Researcher: How does a small protein grip an exposed strand edge, where backbone hydrogen bonds are on offer but acidic and basic side chains crowd together? That is the problem at this site on carbon monoxide dehydrogenase from Myxococcia.

The target is: MPKFRHEYTHDVDAVFQLLTSPDALRKRCEALGERDVKVEVSEEGETTKTRVAREVEQELPGFAKKLFKPTNVLVEKEEWQTRGDRKTAKGQLKIVGTGATIDSTITLSPRGTGSVYEIDFHVTAKAPLIRKKLEAFIGETALESLRKQHEHFARVLAG

The starting minibinder is: MYIEIVERRGSKRRVTVYSSDNPAALEAAARRIARRARSGTTVRLRVGGRSVIEVDPDPDDLFD

A model of the two together, with the target as the first chain:
Amino acid sequence: MPKFRHEYTHDVDAVFQLLTSPDALRKRCEALGERDVKVEVSEEGETTKTRVAREVEQELPGFAKKLFKPTNVLVEKEEWQTRGDRKTAKGQLKIVGTGATIDSTITLSPRGTGSVYEIDFHVTAKAPLIRKKLEAFIGETALESLRKQHEHFARVLAG
Amino acid sequence: MYIEIVERRGSKRRVTVYSSDNPAALEAAARRIARRARSGTTVRLRVGGRSVIEVDPDPDDLFD
């Protein structure tokens, strides 16, 4: 199960505001070169739901070319809750038109005067002959994207 | 260039943002959305730091 961890100098509330800001999420996508961005953020009580849809162009290894086009629509959903001094979420990312999904659990928790973002995720792909290779490729691509996303947010916070 | 839509219904709030690298299609979509927007909905088209379409601006005390 892939894991990603990013430490922030800013506290939980500051980071959470960016993670659930429609403008910040749009800018995140644009900074990564993603196109035709749609962001929805809904708040009800202490629950915050985010949905981010965008077109992503990805260089594909030969084994993946039959399943993916060069440009794909990715739809990511997260449902956030407050649990004491931290924020937690369940997430899902779908690659539209494929059987590939990423399911995740996310924690944003205090660390000293700052915070730490942690995500555990599981890649599921429906590709009988190449499933393990495809899941590994998607997982590695997701880790690279997470690194870029959180480096972007770290830069936004530094001002 | 992007469209921002803010909707409120009771205690529930939703913000939707659309962006595209096709400005003519985005402007046409923004005008279409604005014509159909319900009372209490704010629709903005943002171009180079300007809002070119705005329907029912939100009260300051309810805006993020």

Modeller: The structures and outcomes here are all model predictions, so experiments might show otherwise. The binder's second strand pairs with the target's strand from Val37 to Glu43, beside a target helix bearing Pro22, Asp23, Arg26 and Glu30. Each round makes replacements in the best binder so far, the baseline.

Researcher: Binder Tyr18 packs against and hydrogen-bonds to target Lys38, Lys12 grazes target Ser42 to Glu44, and Asp64 has no steady contact. Do glutamate, proline and arginine in their respective places disrupt association?

Modeller: Yes, predicted association is disrupted, and no reliable pose emerges. Proline may distort the pairing strand, or the tyrosine may be missed.

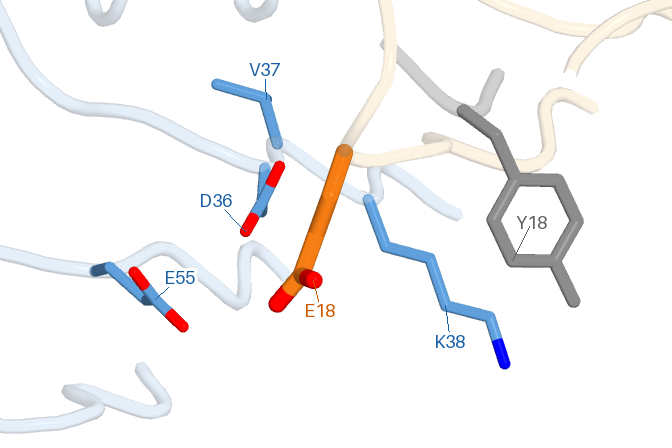
Glutamate in place of Tyr18, laid onto the earlier pose near target Lys38, with the old side chain gray, the new one orange and target residues blue. Each close-up shows one of several predicted models, with close polar atoms joined by dashes; the text counts only contacts that most of the models share.

Researcher: Binder Val17 rests against target Pro22 and Arg26 and pairs with Val39. How does isoleucine in its place change affinity?

Modeller: It raises predicted affinity and is carried forward. The partners stay the same, so the extra carbon may simply fill the space against the helix better.

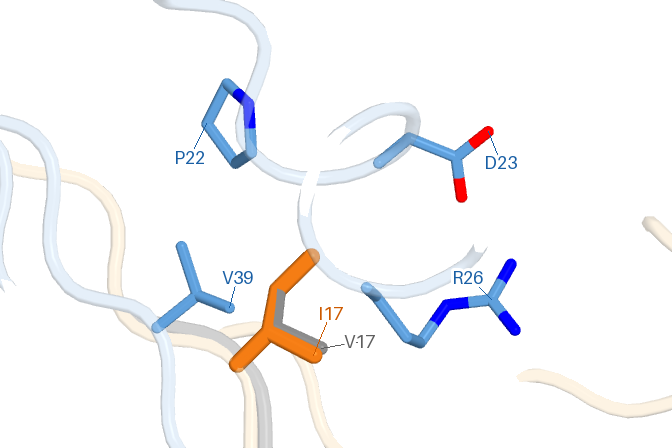
Isoleucine in place of Val17, with target Pro22, Arg26 and Val39.

Researcher: On the binder's first strand, Tyr2 lies against target Arg26 and hydrogen-bonds to Asp23. Would one anticipate weaker binding with glutamate in its place?

Modeller: Yes, weaker binding is anticipated, with no dependable pose. Plausibly the ring's packing is lost and target Asp23 repels the new acid.

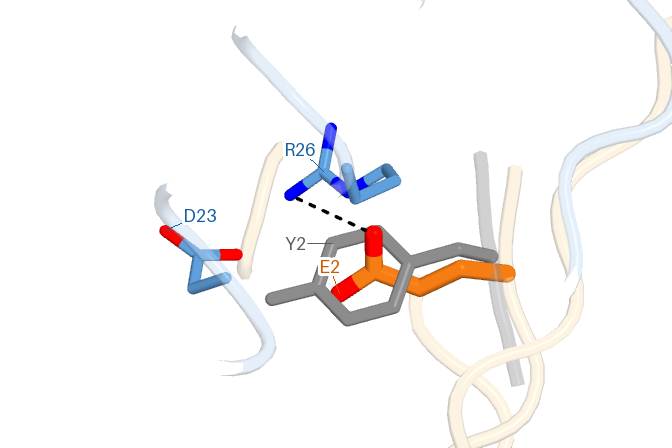
Glutamate in place of Tyr2, with target Asp23 and Arg26.

Researcher: Binder Ser11 brushes target Glu43 and Glu44, Lys12 leans on Glu44, and Ile17 meets Pro22 and Arg26. Do alanine, glutamine and methionine in their respective places disrupt association?

Modeller: Yes, modelled association is disrupted and the pose is uncertain. Flexible methionine may brace the strand less well than isoleucine, but its effect is not isolated.

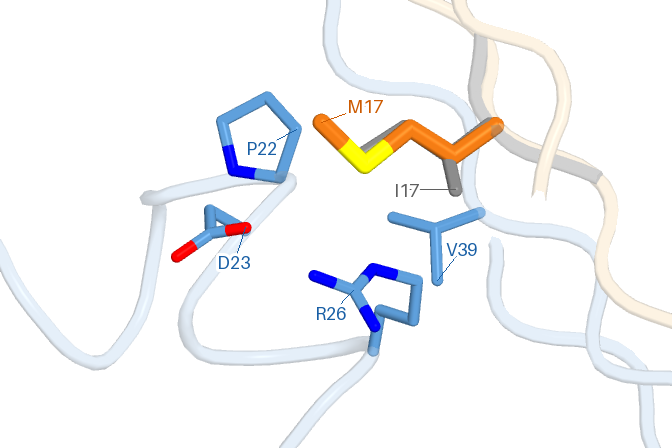
Methionine in place of Ile17, with target Pro22 and Arg26.

Researcher: How does affinity change with arginine in place of Lys12, aspartate in place of Val47 and serine in place of Asp56? Only Lys12 has a steady partner, target Glu44.

Modeller: Predicted affinity rises, and all three join the baseline. Arg12 also lies against Glu44, and its broad charged group may suit that acid. The other two still lack contacts, so the cause is unsettled.

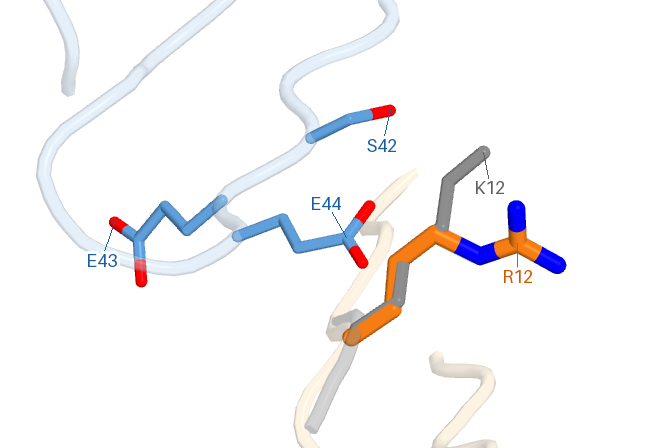
Arginine in place of Lys12, with target Ser42, Glu43 and Glu44.

Researcher: Take glutamate in place of both Arg12 and Ile17, leucine in place of Arg13 and isoleucine in place of Asp21. On the target, Arg12 meets Glu44, Ile17 meets Pro22 and Arg26, Arg13 pairs with Glu43, and Asp21 grazes Arg35. Would one anticipate weaker binding?

Modeller: Yes, weaker binding is anticipated. Binder Glu17 gains a salt bridge to target Arg26, and Ser11 a hydrogen bond to target Glu44. However, Glu17 sits near target Asp23 and Glu12 near Glu44, so repulsion may outweigh those gains.

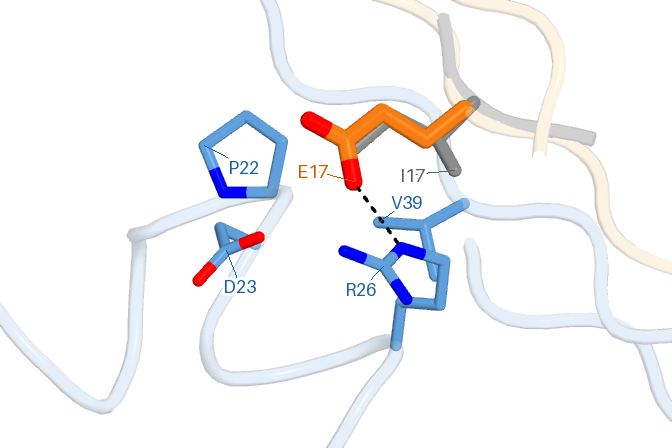
Glutamate in place of Ile17, with target Pro22, Asp23 and Arg26.

Researcher: Binder Ser19 hydrogen-bonds to target Glu30 and pairs with Val37. Does glutamate in its place, with lysine in place of Arg12 beside target Glu44, disrupt association?

Modeller: Yes, computed association is disrupted. Lys12 keeps the Glu44 contact. Glu19 forms a salt bridge with target Arg26 but approaches Glu30, probably a similar conflict of charges.

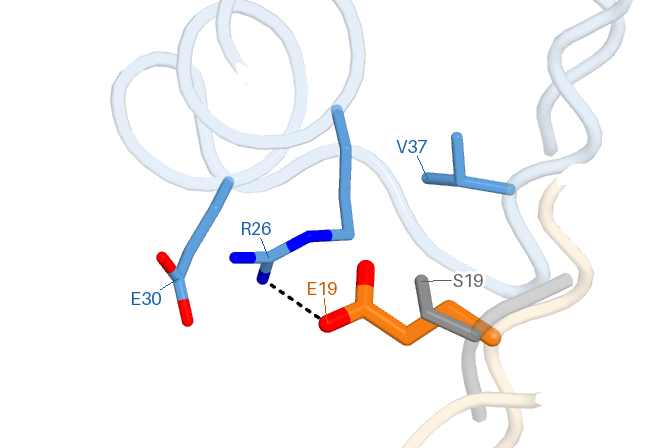
Glutamate in place of Ser19, with target Arg26, Glu30 and Val37.

Researcher: How does affinity change with alanine in place of Tyr18, the partner of target Lys38, and proline in place of Ser11, which skims target Glu43 and Glu44?

Modeller: It is predicted to fall. Ala18 hardly reaches target Val37 and Lys38, and binder Ser19 loses its bond to Glu30. Pro11 skims the same residues as before, making the missing ring the likelier cause.

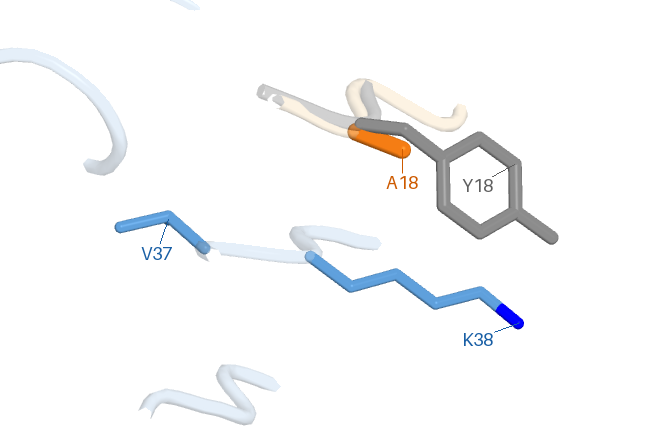
Alanine in place of Tyr18, with target Val37 and Lys38.

Researcher: Consider leucine in place of Ser19, isoleucine in place of Val52, and lysine in place of both Glu4 and Pro57. Only Ser19 has steady contacts, with target Glu30 and Val37. Would one anticipate weaker binding?

Modeller: No, better binding is anticipated, and all four are kept. Lys4 forms a salt bridge with target Asp23, which binder Ile17 now touches too. Leu19 packs against target Glu30 and Val37, while binder Tyr18 loses its hydrogen bond to Lys38. The new charge pair and packing may both contribute.

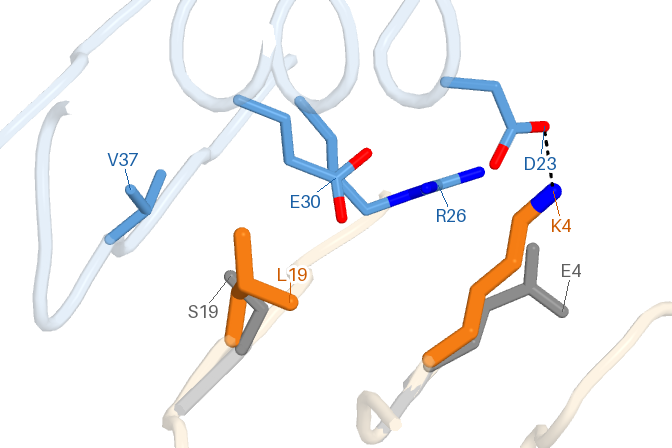
Leucine in place of Ser19 and lysine in place of Glu4, with target Asp23, Glu30 and Val37.

Researcher: Glu54, on the binder's fourth strand, has no steady target contact. Does arginine in its place disrupt association?

Modeller: Yes, predicted association is severely disrupted, with no reliable pose. Contacts do not explain this; the charge reversal might disturb the binder's own fold.

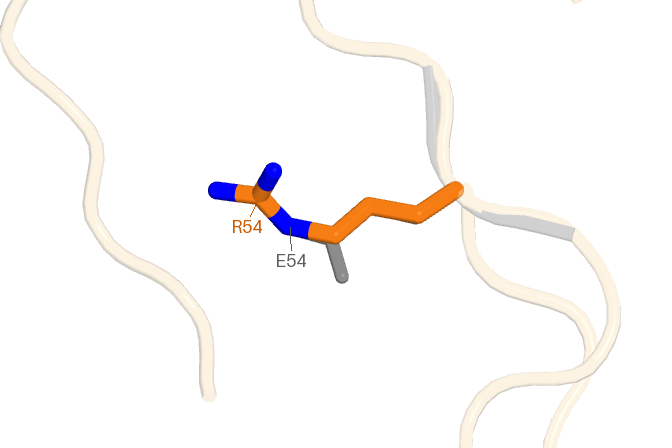
Arginine in place of Glu54, laid onto the earlier pose, with no target residue close enough to draw.

Researcher: How does affinity change with histidine in place of both Tyr2 and Arg13, leucine in place of Ser11 and isoleucine in place of Val15? On the target, Tyr2 meets Arg26, Arg13 pairs with Glu43, Ser11 brushes Glu43 and Glu44, and Val15 touches Pro22 and pairs with Val41.

Modeller: Predicted affinity drops sharply. Without a trustworthy pose, no single replacement can be blamed.

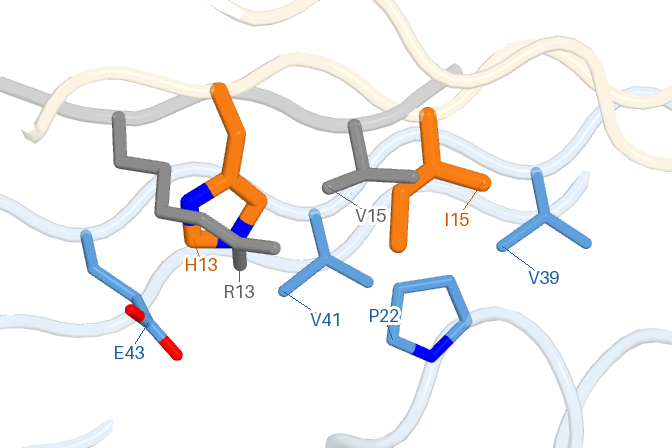
Isoleucine in place of Val15 and histidine in place of Arg13, laid onto the earlier pose near target Pro22, Val41 and Glu43.

Researcher: Neither Pro23 in the binder's helix nor Arg46 on its third strand steadily touches the target. Would one anticipate weaker binding with aspartate and isoleucine in their respective places?

Modeller: No, better binding is anticipated, and both enter the baseline. Neither gains a contact that explains it, though they might favor the binder's fold.

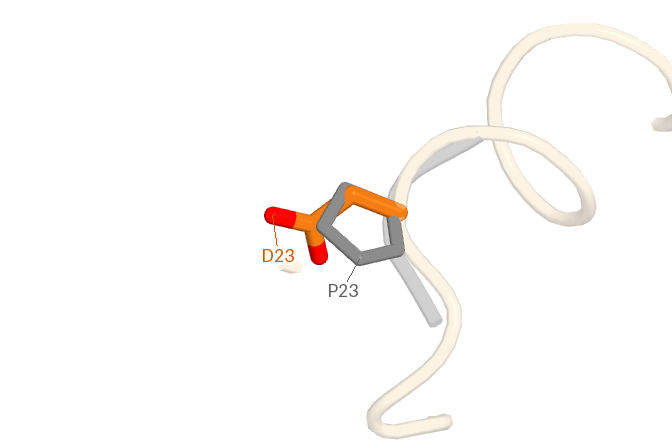
Aspartate in place of binder Pro23, with no target residue close enough to draw.

Researcher: Take glutamate in place of Lys4, isoleucine in place of Val15, valine in place of Ile17 and serine in place of Leu19. Between them, the old residues touch target Pro22, Asp23, Arg26, Glu30 and Val37. Is association disrupted?

Modeller: Yes, greatly, in the prediction. Backbone pairing survives and Ser19 hydrogen-bonds to target Glu30, but positions 4 and 17 lose target Asp23, and binder Tyr2 loses a hydrogen bond to Arg26. A looser hold on the helix is the likely cost.

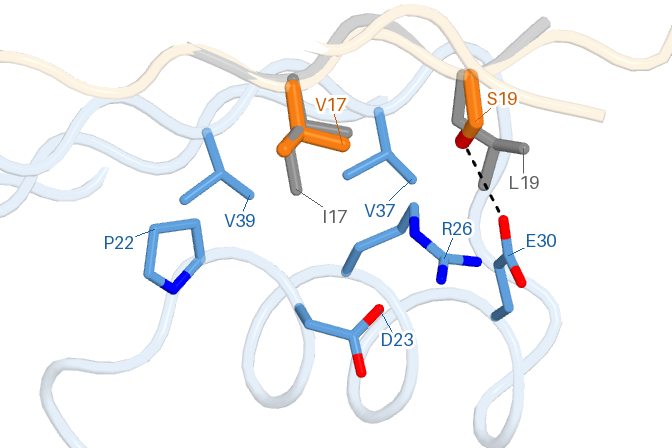
Valine in place of Ile17 and serine in place of Leu19, with target Pro22, Asp23, Arg26 and Glu30.

Researcher: Binder Arg14 lies against target Ser42. How does asparagine in its place change affinity?

Modeller: It lowers predicted affinity greatly. The binder adopts a different pose, with Asn14 bonding to the backbone of target Met1. Asparagine is shorter and less suited to strands, which may undermine the pairing.

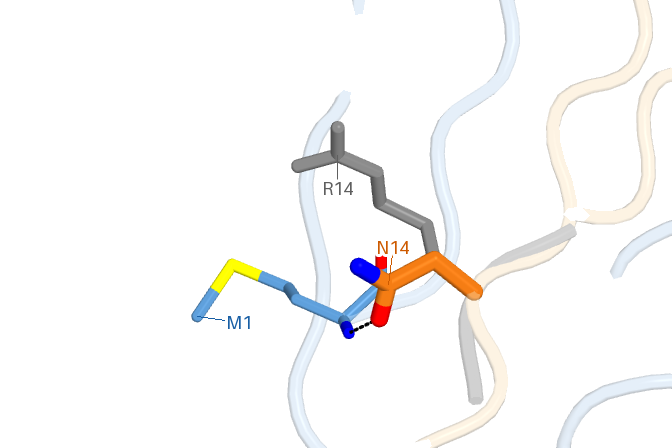
Asparagine in place of Arg14 near target Met1, with the old binder laid onto the new pose.

Researcher: Binder Tyr2 packs against and hydrogen-bonds to target Arg26, Ser11 grazes Glu43 and Glu44, and Arg13 pairs with Glu43. Would one anticipate weaker binding with phenylalanine, alanine and leucine in their respective places?

Modeller: Yes, far weaker binding is anticipated. The pose changes, Phe2 has no steady contact, and Leu13 loses the backbone pairing. The tyrosine hydroxyl or the arginine's charge may matter, but neither is isolated.

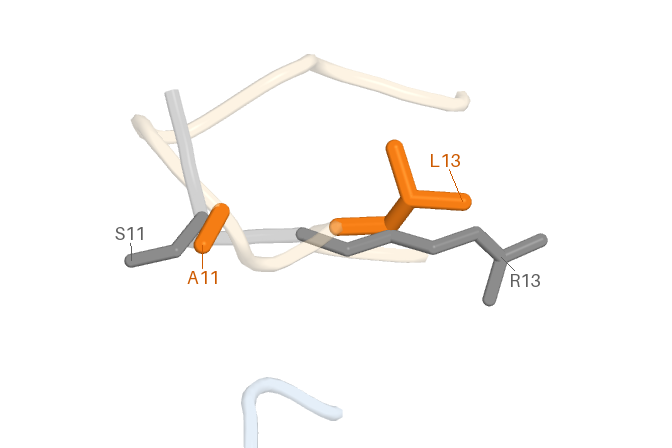
Leucine in place of Arg13 and alanine in place of Ser11, with the old binder laid onto the new pose and no target residue drawn.

Researcher: Binder Val15 rests on target Pro22, and Leu19 on Glu30 and Val37. Do threonine and serine in their respective places disrupt association?

Modeller: Yes, modelled association is strongly disrupted. Thr15 keeps valine's contacts and Ser19 meets target Arg26 and Glu30, but binder Tyr2 loses its hydrogen bond. Both replacements shed nonpolar surface, which probably weakens packing.

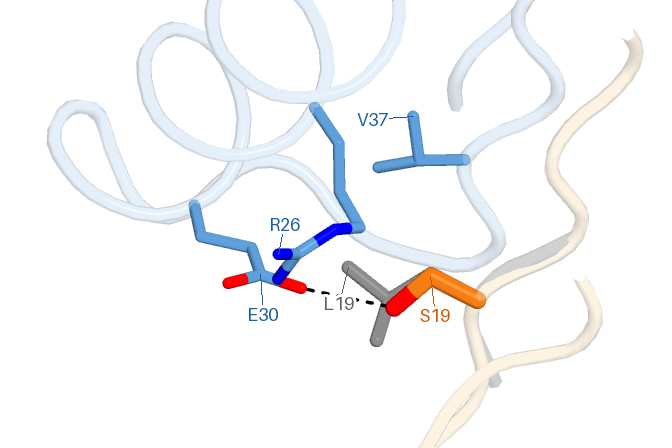
Serine in place of Leu19, with target Arg26, Glu30 and Val37.

Researcher: How does affinity change with leucine in place of both Arg14 and Ile17, isoleucine in place of Val15 and aspartate in place of Leu19? Arg14 touches target Ser42, and the others line the target helix.

Modeller: Computed affinity falls steeply. Asp19 forms a salt bridge with target Arg26 and binder Arg12 bonds to Ser42, yet binder Tyr2 and Lys4 lose their bonds to target Arg26 and Asp23. The acid may draw Arg26 away from a better arrangement.

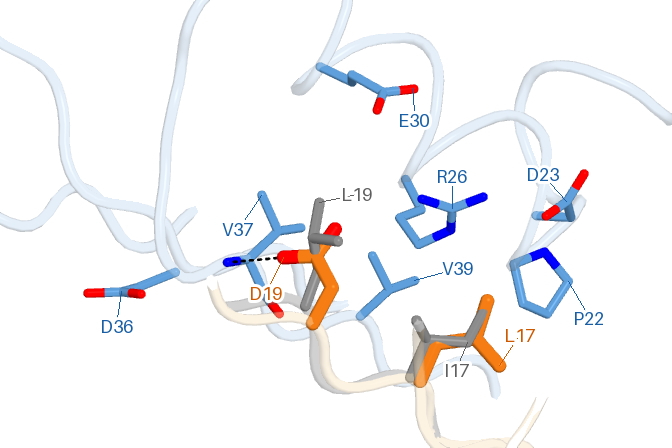
Leucine in place of Ile17 and aspartate in place of Leu19, with target Asp23, Arg26, Glu30 and Val37.

Researcher: Binder Thr16 touches target Lys38 and Glu40, while Asp21 brushes Arg35. Would one anticipate weaker binding with histidine and tyrosine in their respective places?

Modeller: Yes, much weaker binding is anticipated. Tyr21 reaches target Asp36, but His16 keeps only Glu40. Compact, branched threonine may fit between those target side chains better.

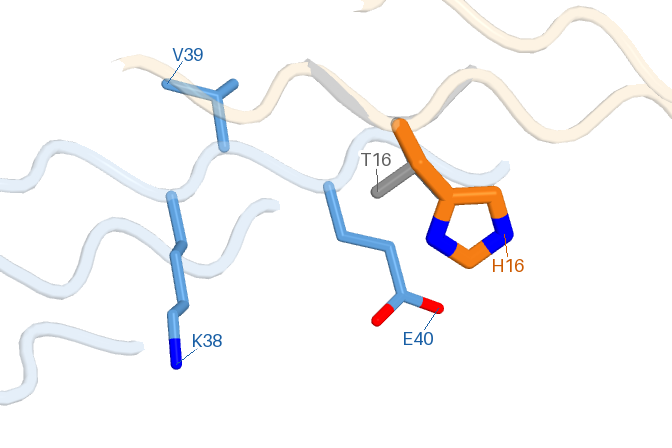
Histidine in place of Thr16, with target Lys38, Val39 and Glu40.

Researcher: Does glutamate in place of Leu19, which sits against target Glu30 and Val37, disrupt association?

Modeller: Yes, predicted association is disrupted. Glu19 forms a salt bridge with target Arg26 but lies near Glu30, and binder Tyr2 loses its bond to Arg26. This lone replacement suggests that the bridge cannot repay the repulsion and lost contacts.

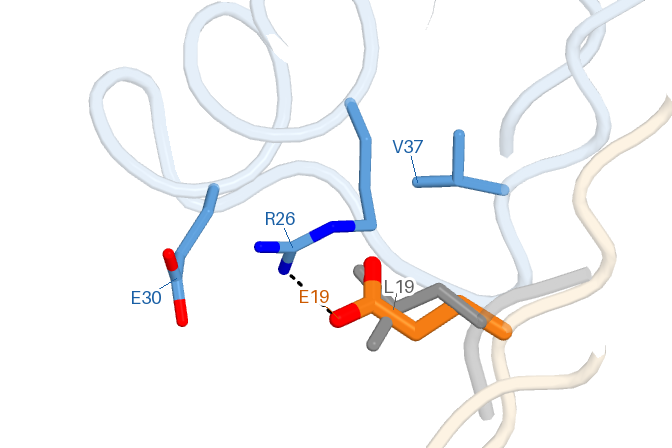
Glutamate in place of Leu19, with target Arg26, Glu30 and Val37.

Researcher: Which design is best overall?

Modeller: The baseline carrying Lys4, Arg12, Ile17, Leu19, Asp23, Ile46, Asp47, Ile52, Ser56 and Lys57. It is predicted to bind far better than the start, with a confidently modelled interface.

Its sequence is: MYIKIVERRGSRRRVTIYLSDNDAALEAAARRIARRARSGTTVRLIDGGRSIIEVSKDPDDLFD

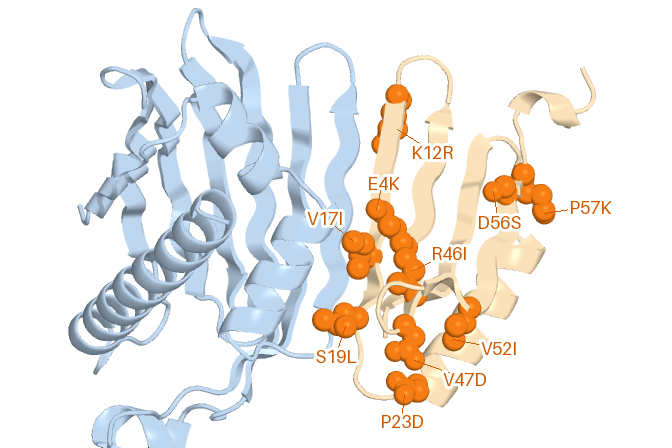
The final complex, with the target pale blue, the binder pale orange and side chains that differ from the start as orange spheres.

Researcher: What does this target want from a binder?

Modeller: The predictions favor a strand whose positions 13, 15, 17 and 19 pair with the backbone of target Glu43, Val41, Val39 and Val37. Toward the target helix they favor nonpolar side chains: valine at 15, isoleucine at 17 and leucine at 19. On the other face, binder Thr16 and Tyr18 meet target Lys38, while Arg12 and Arg14 meet target Glu44 and Ser42. From the neighboring strand, tyrosine at 2 suits target Arg26 and lysine at 4 suits target Asp23. Single replacements support the choices at 2, 14, 17 and 19; the rest are inferred from combined changes.

The predictions disfavor acids at 2, 17 and 19, probably because target Arg26 is flanked by Asp23 and Glu30. They also disfavor asparagine at 14 and arginine at 54, even though position 54 has no steady target contact.